# Designing a minibinder against a GP-PDE domain-containing protein

Target sequence: MIKVTGHRGVKGLVPENTLAGFRKAVEIGCHGIELDVRLTSDGQLAVIHDATLDRTTNGKGAVIDRTMTELKTLNAGDGQTIPTLAEVFELLKGSPMNIQIELKGPDTEEPAAEVVREWGFEERVTFTSFFHHRVLRV

Starting minibinder: QHLVLIAQFGDNEPKEVPVSEEFAKRFVRSDEVAMKFLDEHGVVSKDLYEKFQKGKMTKADYAKITVTLPAHN

Every structure and binding outcome here is predicted by computer, and none has been measured.

## Phe27Tyr and Thr68Ala

Q: What do Phe27Tyr and Thr68Ala do to the starting design?

A: The mutant ranks far worse, so the start remains the working design. Phe27, in the binder's first helix, rests against target Val4, while Thr68 only grazes target Thr5. Tyrosine's hydroxyl may suit that nonpolar contact poorly, but the mutant cannot be placed reliably on the target.

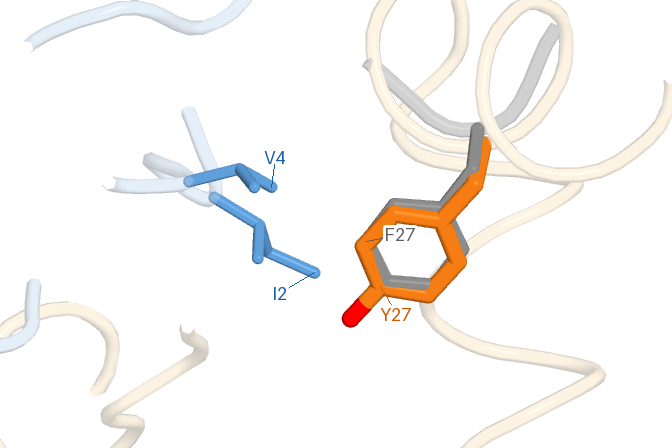
Phe27Tyr near target Ile2 and Val4, with the old side chain gray, the new one orange and the target's residues blue. These views use one predicted model apiece and draw its polar contacts as dashes; only those that persist from model to model count as bonds in the text.

## Ala34Gly, Leu38Val and Val67Glu

Q: How does the binder take Ala34Gly, Leu38Val and Val67Glu?

A: They are predicted to be strongly deleterious and are dropped. Binder Ala34 and Leu38 brush target Ile2, and Val67, in the third strand, touches target Val4 and pairs its backbone with target Thr5. No dependable complex emerges. A charge beside Val4 could be costly, as could glycine in the second helix.

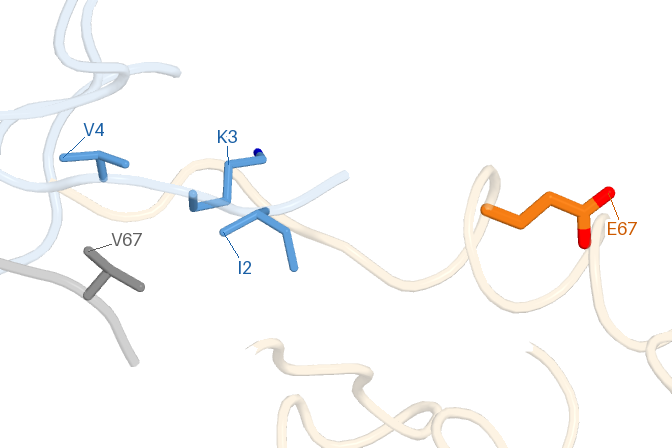
Val67Glu, laid onto the earlier design's pose, with target Ile2, Lys3 and Val4.

## Leu38Val and Tyr62Ile

Q: What happens when Leu38Val is paired with Tyr62Ile?

A: This mutant ranks far lower and is set aside. Tyr62, in the binder's fourth helix, covers target Met1 and Ile2. Both changes shrink side chains near Ile2, perhaps leaving gaps, though the new binding position is too uncertain to tell.

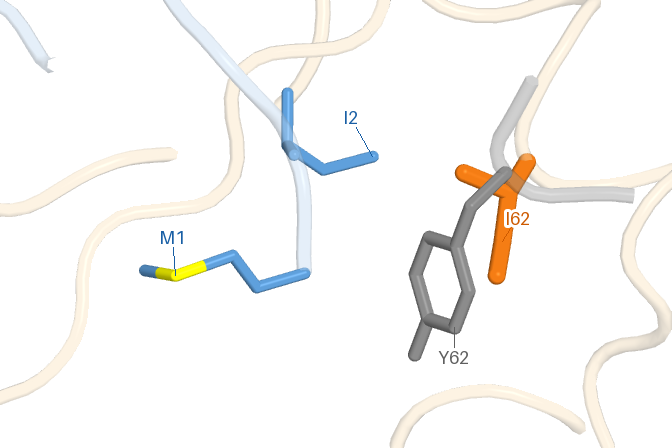
Tyr62Ile, laid onto the earlier design's pose, with target Met1 and Ile2.

## Val28Ser, Leu69Glu and His72Asp

Q: How do the polar changes Val28Ser, Leu69Glu and His72Asp fare?

A: They underperform badly in silico and are discarded. Binder Val28 nestles against target Val4, Ile28 and Gly29. Binder Leu69 also meets Val4, and His72 lies against target Lys11. The mutant finds no convincing placement, possibly because this greasy patch loses its nonpolar cover.

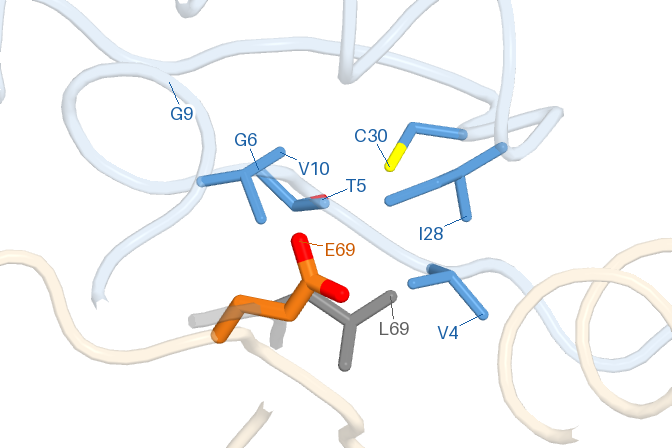
Leu69Glu with target Val4, Val10, Ile28 and Cys30.

## Val28Leu, Ala34Met and Met35Ile

Q: What comes of the nonpolar changes Val28Leu, Ala34Met and Met35Ile?

A: The set is expected to hurt greatly and is not kept. The original side chains face target Val4 (position 28) and Ile2 (positions 34 and 35). The replacements yield no trustworthy complex, which suggests that shape matters as well as hydrophobicity.

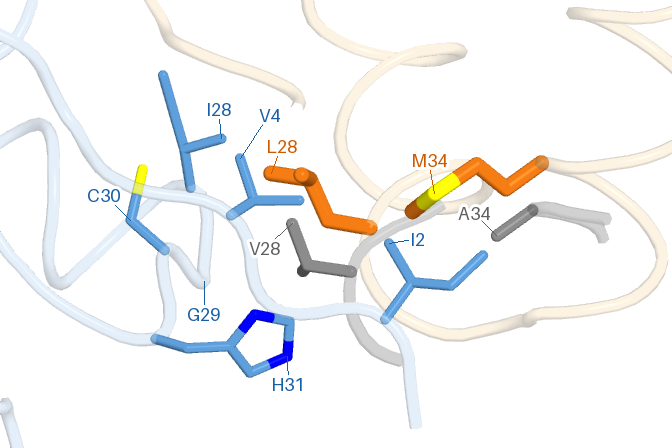
Val28Leu and Ala34Met with target Ile2, Val4 and Ile28.

## Asp31Ala, His72Phe and Asn73His

Q: Where do Asp31Ala, His72Phe and Asn73His leave the design?

A: It ranks worse, so the start stays. Binder Asp31 touches target Met1 and hydrogen-bonds to the backbone of target Ile2, whereas alanine does neither. Position 72 trades target Lys11 for His7, and position 73 still has no lasting contact. Binder Val28 also loses its backbone bond to target His31, so lost hydrogen bonds are a plausible cause.

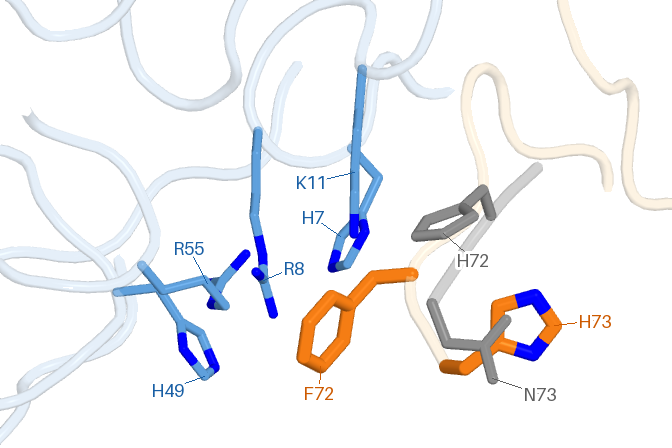
Asn73His and His72Phe with target His7, Arg8 and Lys11.

## Asp31Gln and Pro70Glu

Q: What is the effect of Asp31Gln with Pro70Glu?

A: The pair is predicted to be beneficial and gives the new working design. Binder Gln31 preserves the bond to the target's Ile2 backbone and now lies against both Met1 and Ile2. Glu70 retains proline's contact with target Lys11 and adds a hydrogen bond to target His7. Either change could account for the gain.

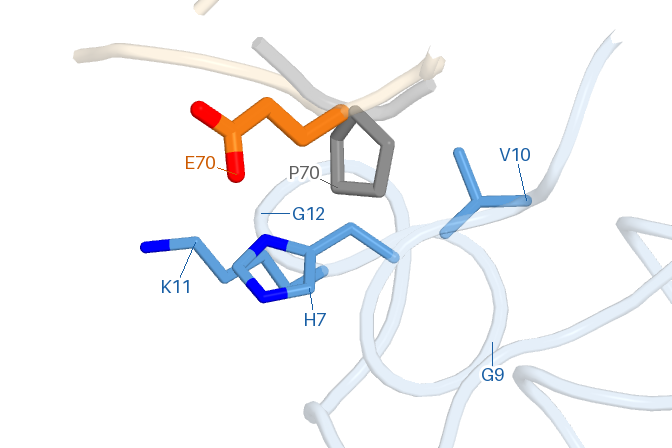
Pro70Glu with target His7, Val10 and Lys11.

## Ala34Ser, Leu69Gln and Ala71Gly

Q: How do Ala34Ser, Leu69Gln and Ala71Gly compare with the working design?

A: They are predicted to be roughly neutral and are not adopted. Binder Ser34 still meets target Ile2. Gln69 gives up target Val10, and Gly71 gives up target Gly12 and Leu13. Their backbone bonds to target Thr5, His7 and Lys11 survive, so strand pairing may matter more than those side-chain contacts.

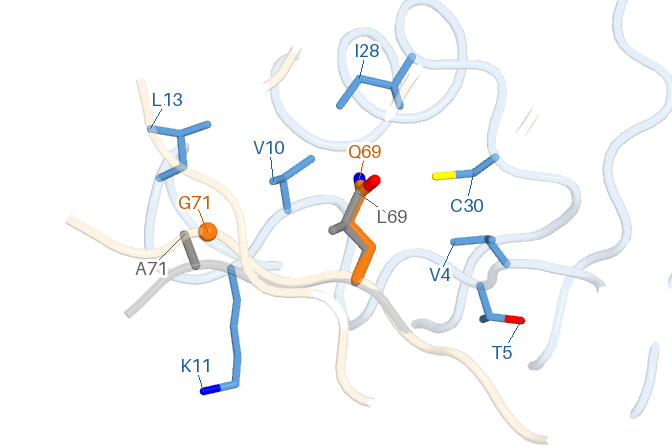
Leu69Gln and Ala71Gly with target Thr5, Val10, Lys11 and Leu13.

## Tyr62Met, Leu69Phe and Glu70Asn

Q: What follows from Tyr62Met, Leu69Phe and Glu70Asn?

A: The mutant ranks much lower and is rejected. It removes the binder's ring over target Met1 and Ile2, adds bulk near target Val10 and Ile28, and takes away the charge beside target Lys11. Without a reliable complex, the cause stays open.

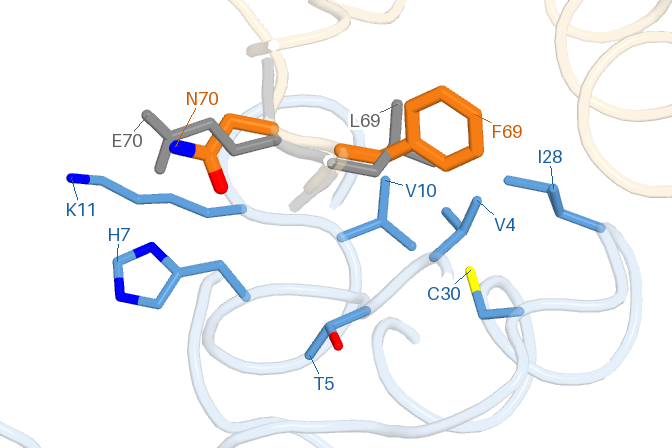
Leu69Phe and Glu70Asn with target His7, Val10, Lys11 and Ile28.

## Lys25His and Ala71Thr

Q: How does the design respond to Lys25His and Ala71Thr?

A: It underperforms in silico, and neither change is kept. Binder His25 touches target Ile28, as lysine does. Thr71 loses alanine's contact with target Leu13 but gains a hydrogen bond to the backbone of target Lys11. The contacts do not clearly explain the drop.

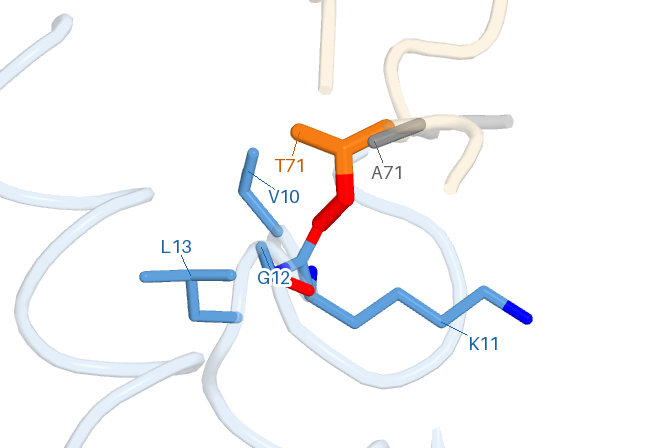
Ala71Thr with target Lys11, Gly12 and Leu13.

## Leu38Ile and Glu70Asp

Q: What do Leu38Ile and Glu70Asp bring?

A: Together they are expected to help, and both enter the working design. Binder Asp70 keeps the negative charge, the bond to target His7 and the contact with target Lys11. Ile38 touches target Ile2 less than leucine does, while binder Leu69 picks up target Cys30. These small shifts offer no clear explanation.

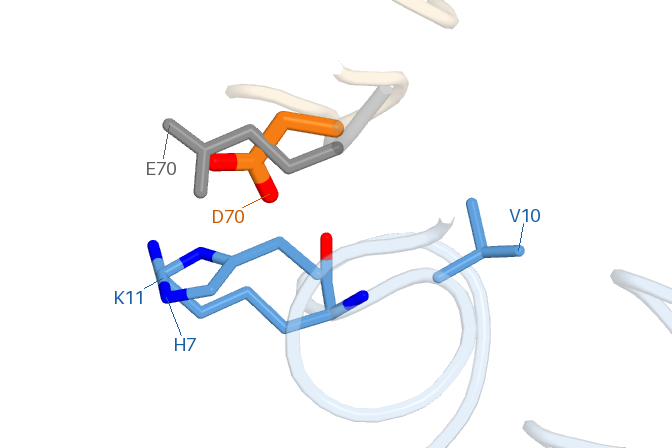
Glu70Asp with target His7, Val10 and Lys11.

## Tyr62Trp, Ile65Phe and Leu69Val

Q: How do Tyr62Trp, Ile65Phe and Leu69Val perform?

A: They rank far worse and are left behind. The binder's new rings still reach target Ile2, but its Gln31 and Ala34 no longer rest on that residue. Val69 swaps target Val10, Ile28 and Cys30 for Val4 and loses the backbone bond to target His7. Crowding and frayed strand pairing may both contribute.

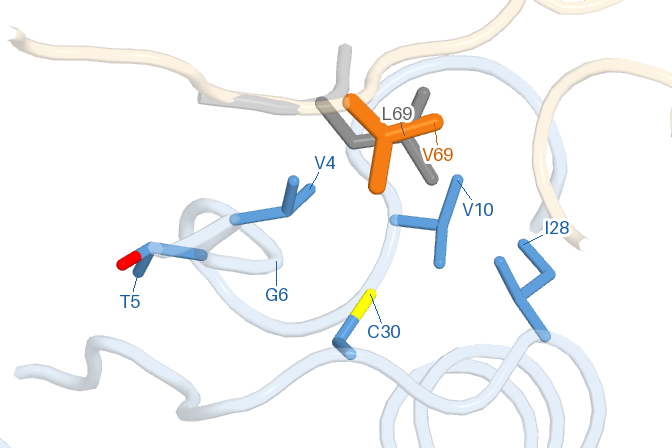
Leu69Val with target Val4, Thr5, Val10, Ile28 and Cys30.

## Lys25Arg, Asp39Leu and Tyr62Glu

Q: What results from Lys25Arg, Asp39Leu and Tyr62Glu?

A: The mutant ranks lower, leaving the working design unchanged. Binder Arg25 gains a bond to the backbone of target Glu27 but sits near the like-charged target Lys24. Glu62 replaces tyrosine's cover of target Met1 and Ile2 with a bond to the Met1 backbone. Position 39 stays off the interface. Repulsion and lost packing may outweigh the new bonds.

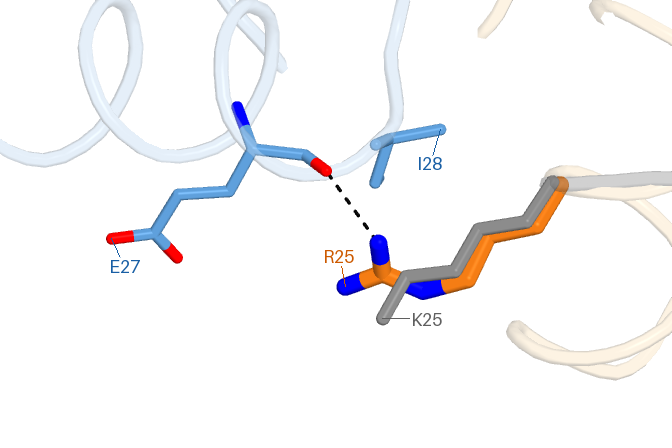
Lys25Arg with target Glu27 and Ile28.

## Gln31Leu and Tyr62Phe

Q: What happens with Gln31Leu and Tyr62Phe, which both remove polar groups?

A: A strongly deleterious effect is predicted, and the pair is dropped. Binder Leu31 still touches target Met1 and Ile2, but its side chain cannot hydrogen-bond to the Ile2 backbone. Phe62 keeps Ile2 and loses Met1. This end of the target seems to need more than nonpolar contact.

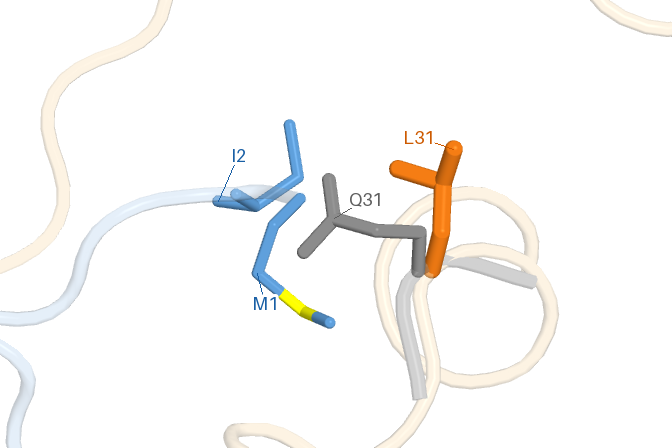
Gln31Leu with target Met1 and Ile2.

## Leu3Trp and Val28Arg

Q: How does the interface handle Leu3Trp and Val28Arg?

A: The mutant falls far down the ranking and is discarded. Trp3, in the binder's first strand, extends its reach from target Leu13 to Val10 and Ile28. Arg28 bonds to the backbone of target Ile28 but loses valine's backbone bond to target His31. Binder Glu21 also loses its salt bridge with target Lys24, so the added bulk may displace the first helix.

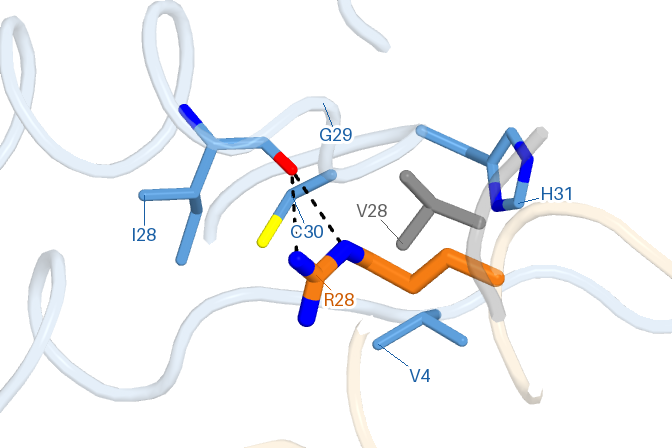
Val28Arg with target Val4, Ile28, Gly29 and His31.

## Glu21Trp, Val28Gln and Ile65Tyr

Q: Where do Glu21Trp, Val28Gln and Ile65Tyr place the mutant?

A: It ranks far below the working design, which stands. Binder Trp21 touches target Leu13, Lys24 and Ile28 but cannot make the Lys24 salt bridge. Gln28 bonds to the backbone of target Cys30 and loses the bond to His31. Tyr65 meets target Ile2, as isoleucine does. The two lost polar links are plausible causes.

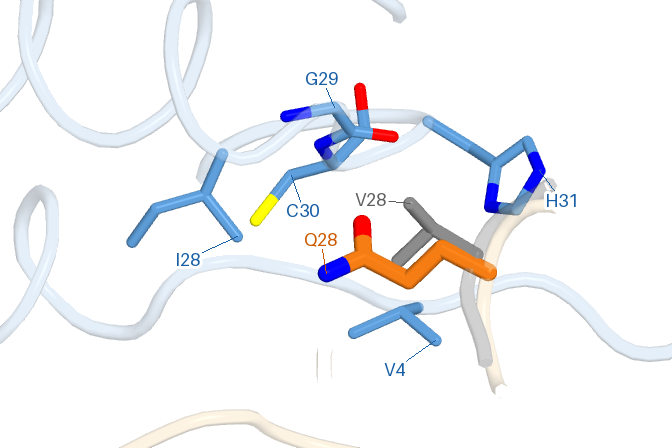
Val28Gln with target Val4, Gly29, Cys30 and His31.

## Val28Ile, Thr68Ile and Asp70Glu

Q: What do Val28Ile, Thr68Ile and Asp70Glu change?

A: The mutant outperforms the working design in silico and replaces it. Binder Ile28 keeps valine's branching and backbone bond while extending its packing to target Ile28, Cys30 and His31. Ile68 settles against target His7, and the longer Glu70 forms a salt bridge with target Lys11. Binder Gln1 also gains a bond to the backbone of target Gly12. No single change can be credited.

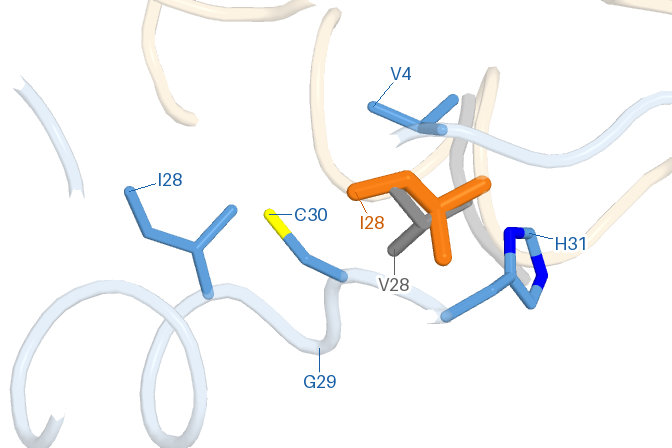
Val28Ile with target Val4, Ile28, Gly29, Cys30 and His31.

## Leu5Lys and Gln31Glu

Q: What is the effect of the charges introduced by Leu5Lys and Gln31Glu?

A: They are expected to hurt severely and are not kept. Binder Lys5 loses leucine's faint contact with target Val4. Glu31 only skims target Met1 and Ile2 and loses the Ile2 backbone bond. Aspartate makes that bond in the starting design, so charge alone is an unlikely explanation, and Lys5 may share the blame.

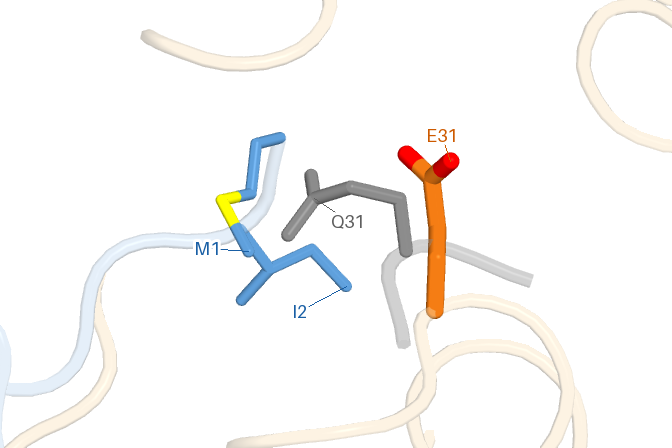
Gln31Glu with target Met1 and Ile2.

## Leu5Glu and Glu70Arg

Q: How do Leu5Glu and Glu70Arg fare?

A: This mutant ranks much worse and is set aside. Binder Glu5 makes no lasting target contact. Arg70 loses both the bond to target His7 and the salt bridge with target Lys11, which it probably repels. A charge at position 5 could also disturb the binder's fold.

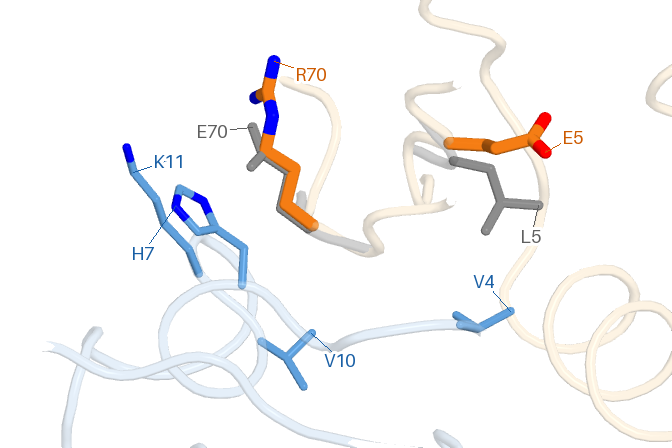
Glu70Arg and Leu5Glu with target Val4, His7 and Lys11.

## What this target wants from a binder

The best design overall carries Val28Ile, Asp31Gln, Leu38Ile, Thr68Ile and Pro70Glu. It ranks far better than the start, with a confidently predicted interface.

Final sequence: QHLVLIAQFGDNEPKEVPVSEEFAKRFIRSQEVAMKFIDEHGVVSKDLYEKFQKGKMTKADYAKITVILEAHN

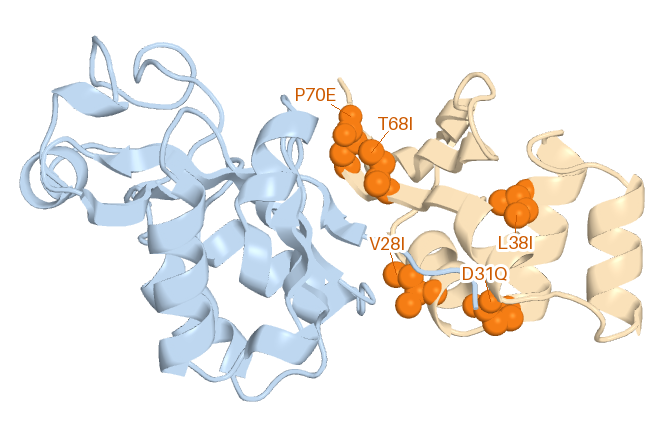
The whole final complex, with the target pale blue, the binder pale orange and the side chains that differ from the start as orange spheres.

The predictions favor a binder strand whose positions 67, 69 and 71 pair with the backbone of target Thr5, His7 and Lys11. On that strand, they favor an acidic residue at 70, facing target His7 and Lys11, with isoleucine beside it at 68.

Over target Val4, Ile28 and Gly29, they favor a compact, branched side chain at binder position 28, either isoleucine or valine, supported by Phe27 and Val67. Around target Met1 and Ile2, they favor binder Tyr62, Met35 and Ile65, with glutamine at 31 to bond to the target's backbone. Binder Glu21 supplies a salt bridge to target Lys24.

The predictions disfavor mutants that replace Tyr62, put charges at binder positions 5 or 67, reverse the charge at 70, or lose the backbone bonds to target Ile2, His7 or His31. Since every mutant combines changes, these preferences remain inferences.